# Designing a nanobody against an ABM domain-containing protein

The target is an ABM domain-containing protein from Pseudomonadota.

Target sequence: MSDQVAFIVYLPAKPERFAETRERLLDVVHQMSAEPDFVNTWVHQLQDEPNTLVLYETWNCSKEDFIARHLSKPYRQQYEKLLPQLLASERRIEFLDVIESYPVRREV

Starting nanobody: QLQLVESGGGLVQAGGSLRLSCTASGSTGDMGWFRQGPGKEREFVAYINGDGTKKYYADSVKGRFTISRDNAKNTLYLQMNSLKSEDTAVYYCAAFDSRLLRIYVWGKGTRVTVSS

A model of the two together, with the target as the first chain:
């Protein structure tokens, strides 16, 4: 198995900018999903902080490889430029090691 | 306000070597080198984490370029060996915020020209 990185991203949008933040995030996620090392991304809204979007992402690359190669992708440039204006506070990221995933491999 | 200043660019013959430097005005975490060739988009060259223990290179430069850093001097280096004409570009250093997954500062660039 090649290197894999998982992480959780918290995006606390300004209340008046939530809809725009969600729209721009989903556009980036859509384009990310076509990358060869993309595994999955789950996009959530926190129930108790409804202006906060939360992503759980998994990629078939190392953390450093993700940082070096994927942050500068053209389709991220406008999103990254605008993000400080869209968020009420800085995004937070928690990097994770995968212990196990469920469901386990499906057999046909 | 963090500033990054590159130096060490110049004219060099193919097969030659150059060493680029990037001096930061303060402490930095992860850093990298990028380049922009004539008529091309800026592309990734090399990356180094904050303590210098992890390094990554674009396939086009692996084995020829070496990234390093001296944190006591707030300086990032790129040793470029076996230079080719396709290495001609303006080279930029960049500072990453790995906690925010963002490039937050770019240098002004230093020009490298590789002649045949």
């Amino acid at each position: 198995m090649s290197d894999q990185v998982a992480f959780i991203v918290y995006l606390p949008a300004k209340p008046e900018r939530f809809a725009e933040t969600r729209e721009r995030l989903l556009d980036v996620v859509h384009q990310m999903s076509a990358e060869p090392d993309f595994v999955n991304t789950w996009v959530h809204q926190l129930q108790d902080e409804p202006n906060t979007l939360v992503l759980y992402e998994t990629w078939n690359c190392s953390k450093e490889d993700f940082i070096a190669r994927h942050l500068s992708k053209p389709y991220r440039q406008q999103y990254e430029k605008l993000l400080p204006q869209l968020l009420a506070s800085e995004r937070r990221i928690e990097f994770l090691d995968v212990i196990e995933s469920y469901p386990v491999r499906r057999e046909v | 306000q963090l500033q990054l200043v590159e130096s060490g660019g110049g004219l060099v013959q193919a097969g030659g070597s150059l060493r680029l430097s990037c001096t930061a005005s303060g402490s930095t975490g992860d850093m990298g080198w990028f380049r922009q060739g004539p008529g091309k988009e800026r592309e990734f060259v090399a990356y180094i984490n904050g303590d210098g223990t992890k390094k990554y290179y674009a396939d086009s430069v692996k084995g020829r370029f070496t990234i390093s850093r001296d944190n006591a001097k707030n300086t990032l280096y790129l040793q470029m060996n076996s230079l080719k004409s396709e290495d001609t570009a303006v080279y930029y250093c960049a500072a990453f915020d790995s906690r925010l997954l963002r490039i937050y500062v770019w240098g002004k660039g230093t020009r490298v020209t590789v002649s045949s």

All structures and outcomes here are computed predictions, not laboratory measurements.

## Design 1

Q: How does the nanobody with Ser98→Leu and Leu101→Phe bind compared with the reference, meaning the best design so far?

A: It is predicted to bind more weakly. Neither it nor the starting nanobody, which remains the reference, can be placed reliably on the target, so contacts offer no explanation.

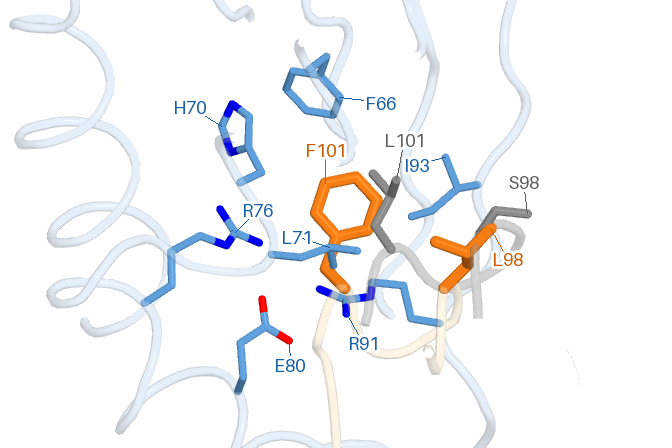
Ser98→Leu and Leu101→Phe near target Phe66, Leu71 and Arg91, with old side chains gray, new ones orange and target residues blue. Dashes in these pictures mark polar contacts in a single prediction; only those that persist from model to model count as bonds in the text.

## Design 2

Q: Does the Tyr56→Asn, Ile103→Phe variant retain, exceed or fall short of the reference's binding?

A: It roughly retains it, as modelled. Removing one aromatic ring and adding another leaves the placement uncertain, and neither replacement is kept.

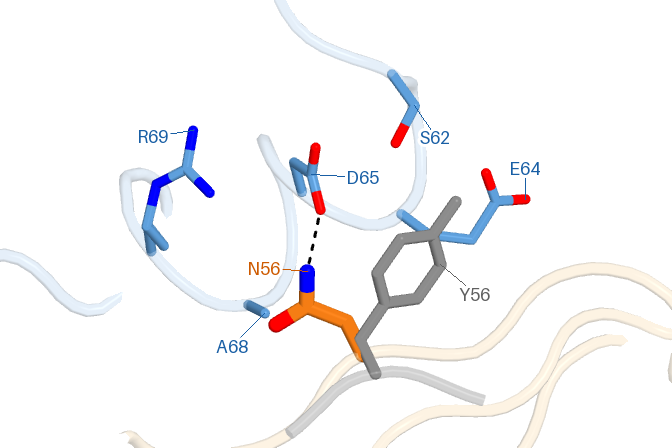
Tyr56→Asn near target Glu64, Asp65 and Ala68.

## Design 3

Q: How does the Tyr56→His, Leu101→Trp variant fare against the target?

A: It fares worse than the reference in the prediction and is dropped. Tryptophan adds considerable bulk, but there is no dependable pose to show whether that matters.

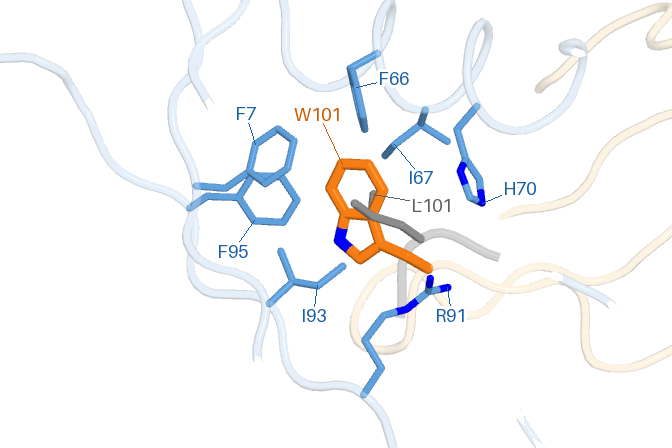
Leu101→Trp near target Phe7, Phe66 and Phe95.

## Design 4

Q: Should the Ser98→Met, Leu101→Tyr variant bind worse than the reference?

A: Yes, it is expected to bind worse. Both side chains grow, the binding arrangement stays unresolved, and the reference stands.

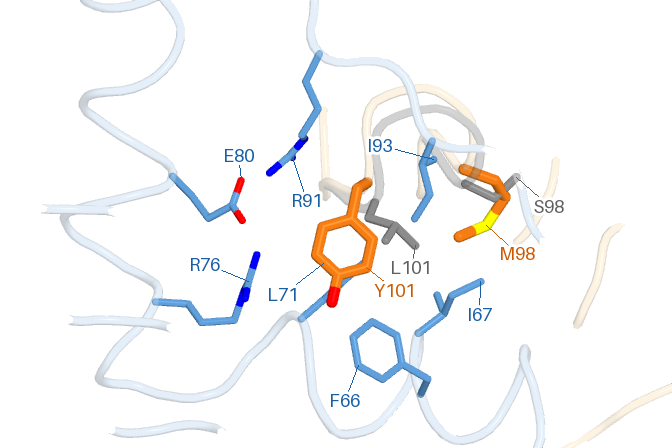
Ser98→Met and Leu101→Tyr near target Phe66, Ile67 and Leu71.

## Design 5

Q: Do Ser98→Leu and Arg99→Tyr make the binder stick better?

A: No, they make predicted binding worse and are discarded. The loop becomes more hydrophobic and loses a positive charge, still without a trustworthy pose to interpret.

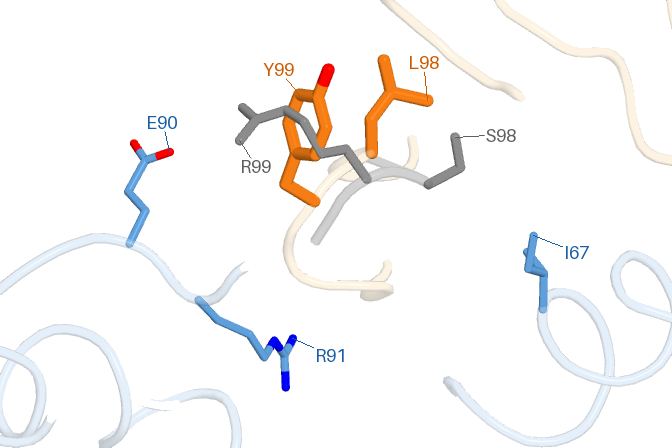
Ser98→Leu and Arg99→Tyr near target Ile67, Glu90 and Arg91.

## Design 6

Q: How would Tyr47→Met and Arg99→Lys change the interaction?

A: They are predicted to strengthen it greatly. A well-defined pose appears: Met47 rests against target Glu64 and Ile67, while Lys99 grazes target Ile93 and Phe95. Lysine keeps arginine's charge with a smaller tip, which may fit better beside these hydrophobic residues, but either replacement could be responsible. This becomes the reference.

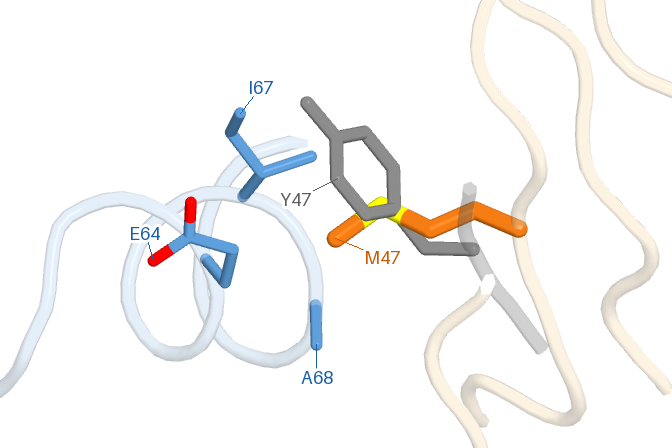
Tyr47→Met near target Glu64, Ile67 and Ala68.

## Design 7

Q: How does the Phe96→Tyr, Ser98→Ala variant bind compared with the reference?

A: More weakly, by prediction, so it is set aside. Binder position 96 gains a hydroxyl and still meets target Ile67; position 98 loses one and still brushes target Lys63, Ile67 and Phe95. These unchanged contacts do not explain the decline.

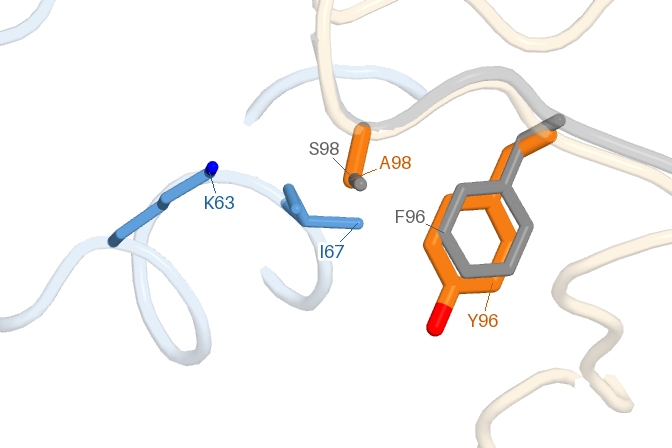
Phe96→Tyr and Ser98→Ala near target Lys63 and Ile67.

## Design 8

Q: Does the Met47→Gln, Leu101→Tyr variant match, exceed or fall short of the reference?

A: Its computed binding falls far short, and it is rejected. In the reference, Leu101 nestles among target Phe7, Phe66, Ile67, Ile93 and Phe95, and its backbone hydrogen-bonds to target Arg91. The variant has no reliable pose. A larger, more polar tyrosine may suit this hydrophobic patch poorly, though Gln47 could also weaken packing against target Ile67.

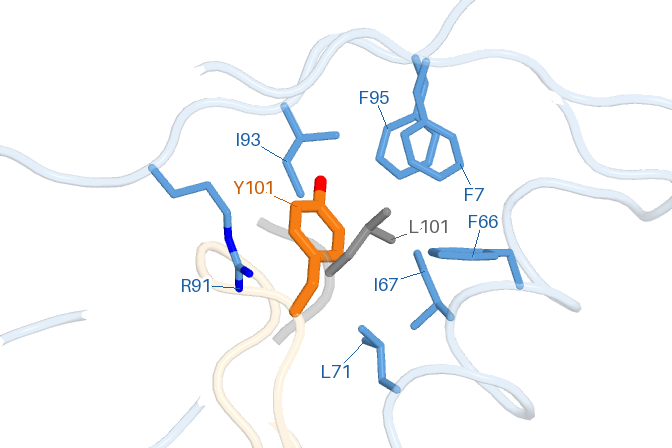
Leu101→Tyr near target Phe7, Phe66, Ile93 and Phe95.

## Design 9

Q: How does the Phe96→Met, Leu101→Val variant fare?

A: It is predicted to fare far worse, so the reference stays. The pose again becomes uncertain. Valine may be too short to fill leucine's place in the hydrophobic patch, but the ring of Phe96, which lies against target Ile67, is removed at the same time.

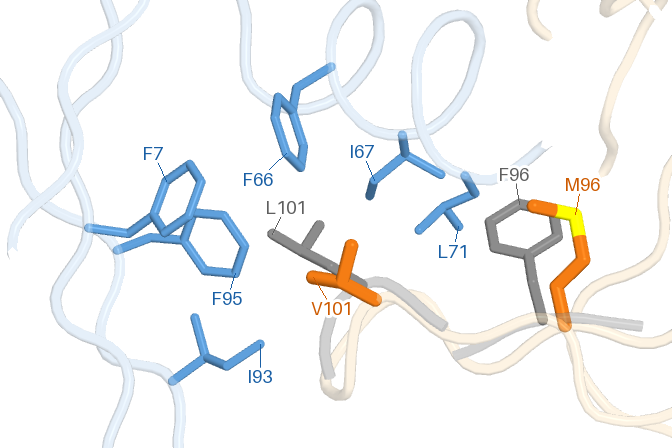
Phe96→Met and Leu101→Val near target Phe66, Ile67 and Phe95.

## Design 10

Q: Should Leu100→Asp with Tyr104→Leu bind worse than the reference?

A: No, it is expected to bind better. Asp100 gives up leucine's packing against target Glu90, keeps the backbone hydrogen bond to target Arg91 and adds a salt bridge to it. That charge pairing plausibly helps, since binder position 104 makes no lasting contact before or after, although the replacements are not tested separately. Meanwhile, binder Leu101 loses its backbone bond to the same arginine, and binder Arg102 brings a like charge near it. Both replacements carry forward.

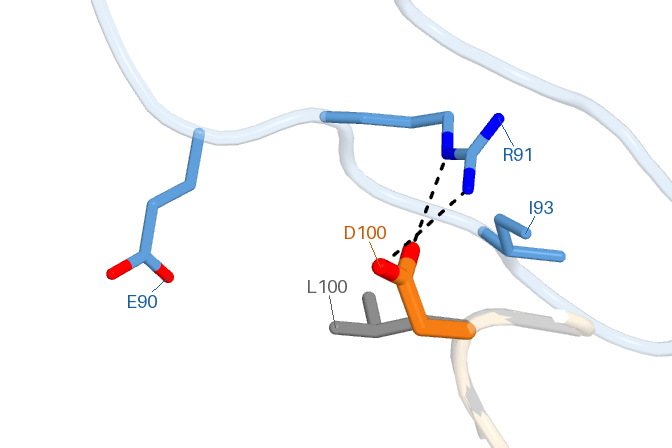
Leu100→Asp near target Glu90, Arg91 and Ile93.

## Design 11

Q: Do Asp100→Asn and Arg102→Pro help the binder stick?

A: No, modelled binding is far worse, and neither is kept. Although a like charge near target Arg91 is removed, the nanobody no longer docks convincingly. Neutral asparagine cannot form the salt bridge, and proline may distort the loop; either could account for the loss.

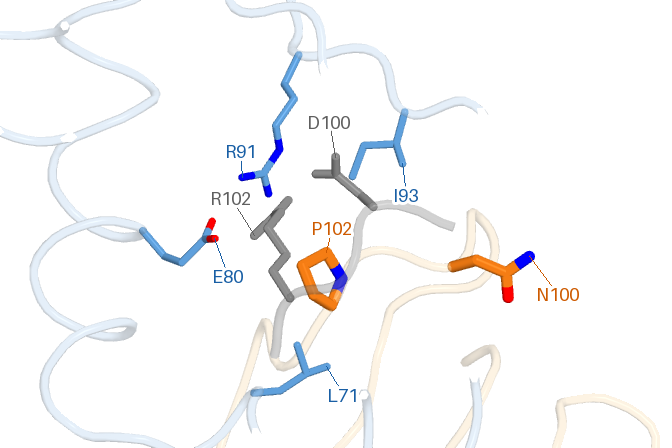
Asp100→Asn and Arg102→Pro near target Glu80 and Arg91, with the variant laid onto the earlier design's pose.

## Design 12

Q: How would Met47→Tyr and Lys99→Arg change the interaction?

A: They would weaken it sharply, according to the prediction, and the reference holds. Restoring both starting residues leaves the placement uncertain, even with Asp100 present. Met47's packing against target Glu64 and Ile67 looks more substantial than Lys99's light contacts, but this pair cannot show which position matters.

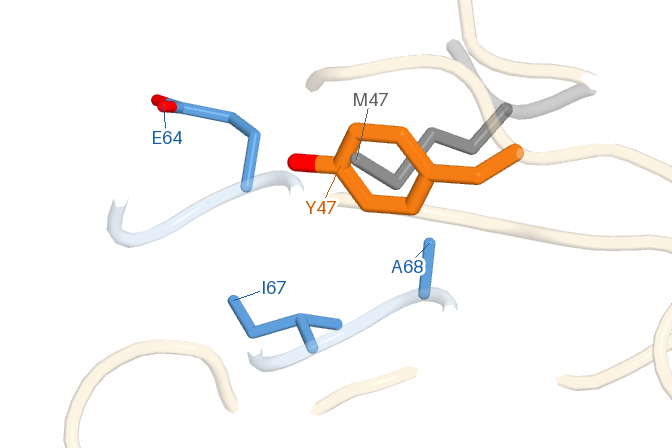
Met47→Tyr near target Glu64, Ile67 and Ala68.

## Design 13

Q: How does the Met47→Tyr, Tyr56→Arg variant bind compared with the reference?

A: It is predicted to bind more tightly and becomes the reference. Tyr47 covers target Glu64 and Ile67, as methionine does, and also reaches target Ala68. Where Tyr56 touches target Glu64 and hydrogen-bonds to target Asp65, Arg56 lies against that aspartate, forms a salt bridge with it and hydrogen-bonds to target Ser62. Binder Lys54 gains a salt bridge to target Glu64, and binder Phe44 meets target Arg69.

Positive charge appears to suit this acidic stretch of helix. Since Tyr47 is acceptable here, Arg99 is the likelier cause of the loss in design 12, unless Arg56 compensates for the tyrosine.

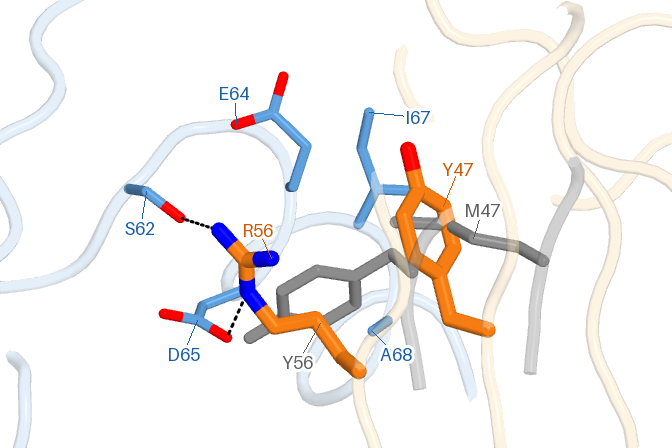
Met47→Tyr and Tyr56→Arg near target Ser62, Glu64, Asp65 and Ala68.

## Design 14

Q: Does the Phe96→Ile, Lys99→Met variant retain, exceed or fall short of the reference's binding?

A: It falls short in the prediction and is dropped. Ile96 still touches target Ile67 but no longer reaches target Leu71, while Met99 settles against target Phe95. Binder residues 44, 47 and 56 each lose some packing. These losses seem to outweigh new contacts elsewhere, including hydrogen bonds to target Lys63 and Gln77.

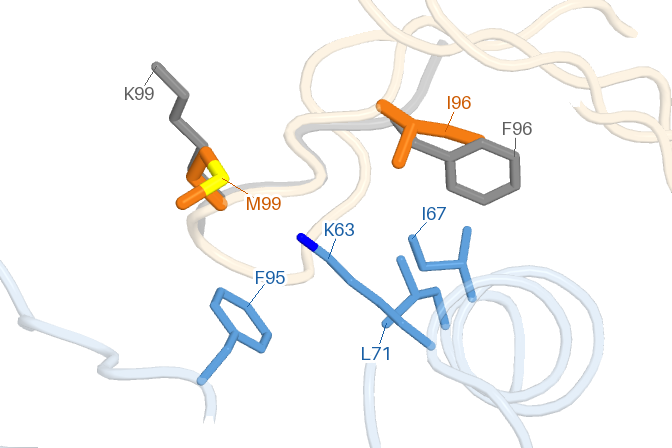
Phe96→Ile and Lys99→Met near target Ile67, Leu71 and Phe95.

## Design 15

Q: How does the Ser98→Phe, Ile103→Val variant fare?

A: Far worse, as computed, so it is not kept. Ile103 packs against target Leu71 and Ser72, whereas the shorter valine only skims that leucine. Phe98 makes just glancing contacts despite its size, and binder Tyr57 loses its backbone hydrogen bond to target Arg69. Lost packing and poorly accommodated bulk may both contribute.

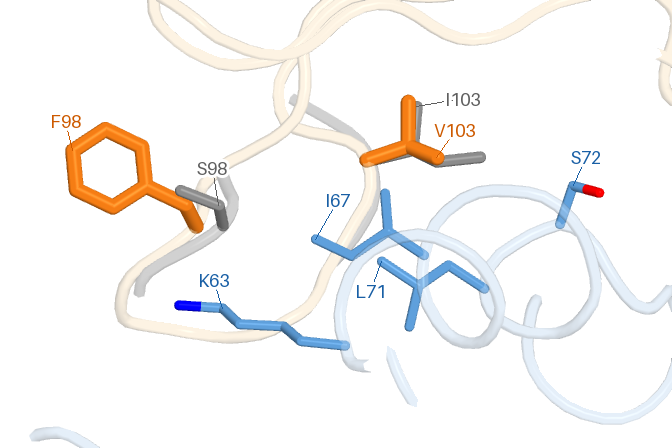
Ser98→Phe and Ile103→Val near target Lys63, Leu71 and Ser72.

## Design 16

Q: Should Tyr47→Lys with Arg102→Gln bind worse than the reference?

A: Yes, it is expected to bind far worse, and is discarded. The pose changes, with Gln102 brushing target Ile67. Lys47 forms a salt bridge with target Glu64, but sits near the like charge of target Lys63 and loses tyrosine's contacts with target Ile67 and Ala68. Position 47 may need packing more than charge, though Gln102 could share the blame.

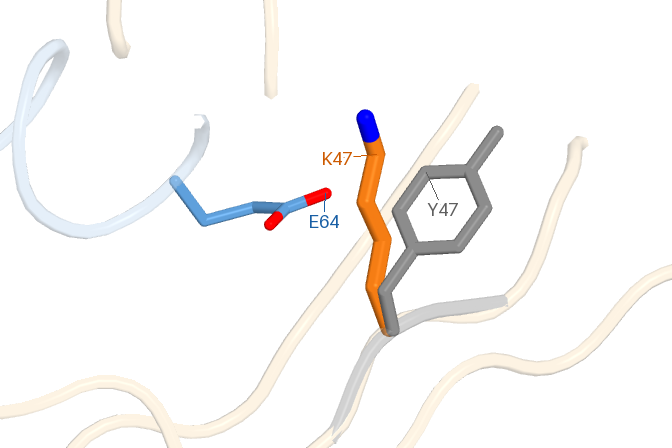
Tyr47→Lys near target Glu64, with the old binder laid onto the new pose.

## Design 17

Q: Do Asp100→Gly and Leu101→Ile make the binder stick better?

A: No, predicted binding is far worse, and the reference remains. No dependable pose survives. Glycine removes the salt bridge to target Arg91 and may loosen the loop, while isoleucine branches closer to the backbone than leucine and may fit the hydrophobic patch less well.

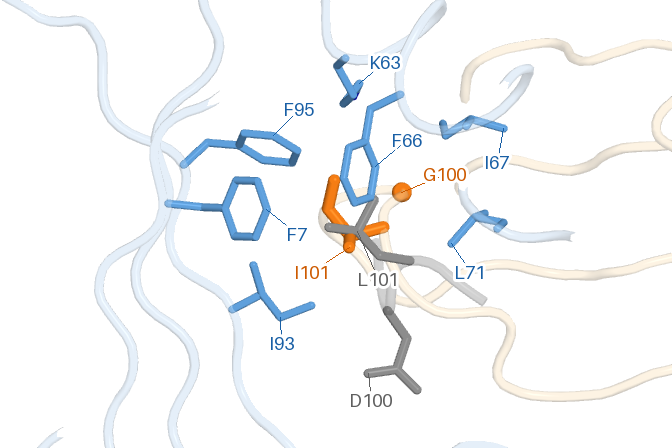
Asp100→Gly and Leu101→Ile near target Phe7, Phe66, Ile93 and Phe95.

## Design 18

Q: How would Lys54→Glu and Arg56→Tyr change the interaction?

A: They are predicted to weaken it greatly and are rejected. The salt bridges to target Glu64 and Asp65 both disappear. Glu54 makes no stable contact, perhaps repelled by those acids, although Tyr56 hydrogen-bonds to target Asp65 and touches target Ala68. Binder Phe44 and Tyr47 also lose packing, and new contacts between binder Trp106 and target Gln77 apparently cannot compensate.

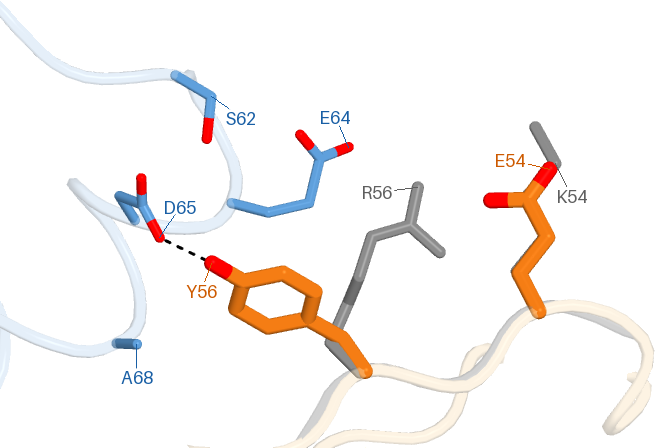
Lys54→Glu and Arg56→Tyr near target Glu64 and Asp65, with the old binder laid onto the new pose.

## What this target wants from a binder

Design 13 is the best overall, with far better predicted binding than the start. It carries Tyr56→Arg, Arg99→Lys, Leu100→Asp and Tyr104→Leu, with position 47 back at tyrosine.

Final sequence: QLQLVESGGGLVQAGGSLRLSCTASGSTGDMGWFRQGPGKEREFVAYINGDGTKKRYADSVKGRFTISRDNAKNTLYLQMNSLKSEDTAVYYCAAFDSKDLRILVWGKGTRVTVSS

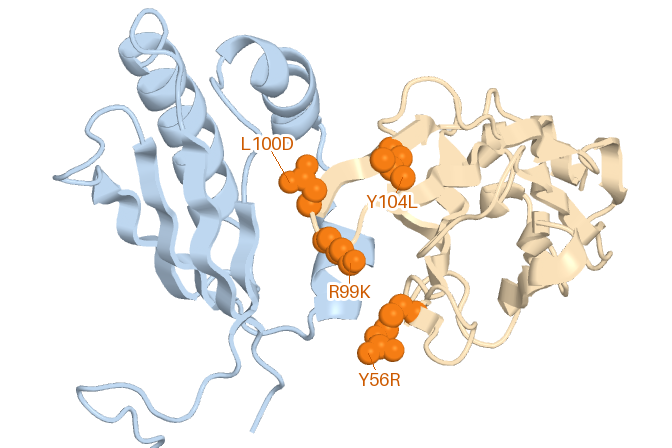
The final complex, with the target pale blue, the binder pale orange and side chains that differ from the start as orange spheres.

The predictions favor hydrophobic packing flanked by complementary charges. Binder Leu101 occupies the patch formed by target Phe7, Phe66, Ile67, Ile93 and Phe95. Binder Tyr47, Phe96 and Ile103 supply sizeable side chains along the target from Glu64 to Ser72. For charge, the models favor binder Lys54 and Arg56 opposite target Glu64 and Asp65, and binder Asp100 opposite target Arg91. Lysine seems preferable to arginine at binder position 99, for reasons the contacts leave unclear.

Because replacements come in pairs, advice on any single position is an inference. With that caution, the predictions favor keeping leucine at 101 and serine at 98, and avoiding smaller side chains at 96 and 103, glutamine or lysine at 47, and replacements that break the salt bridges at 54, 56 and 100.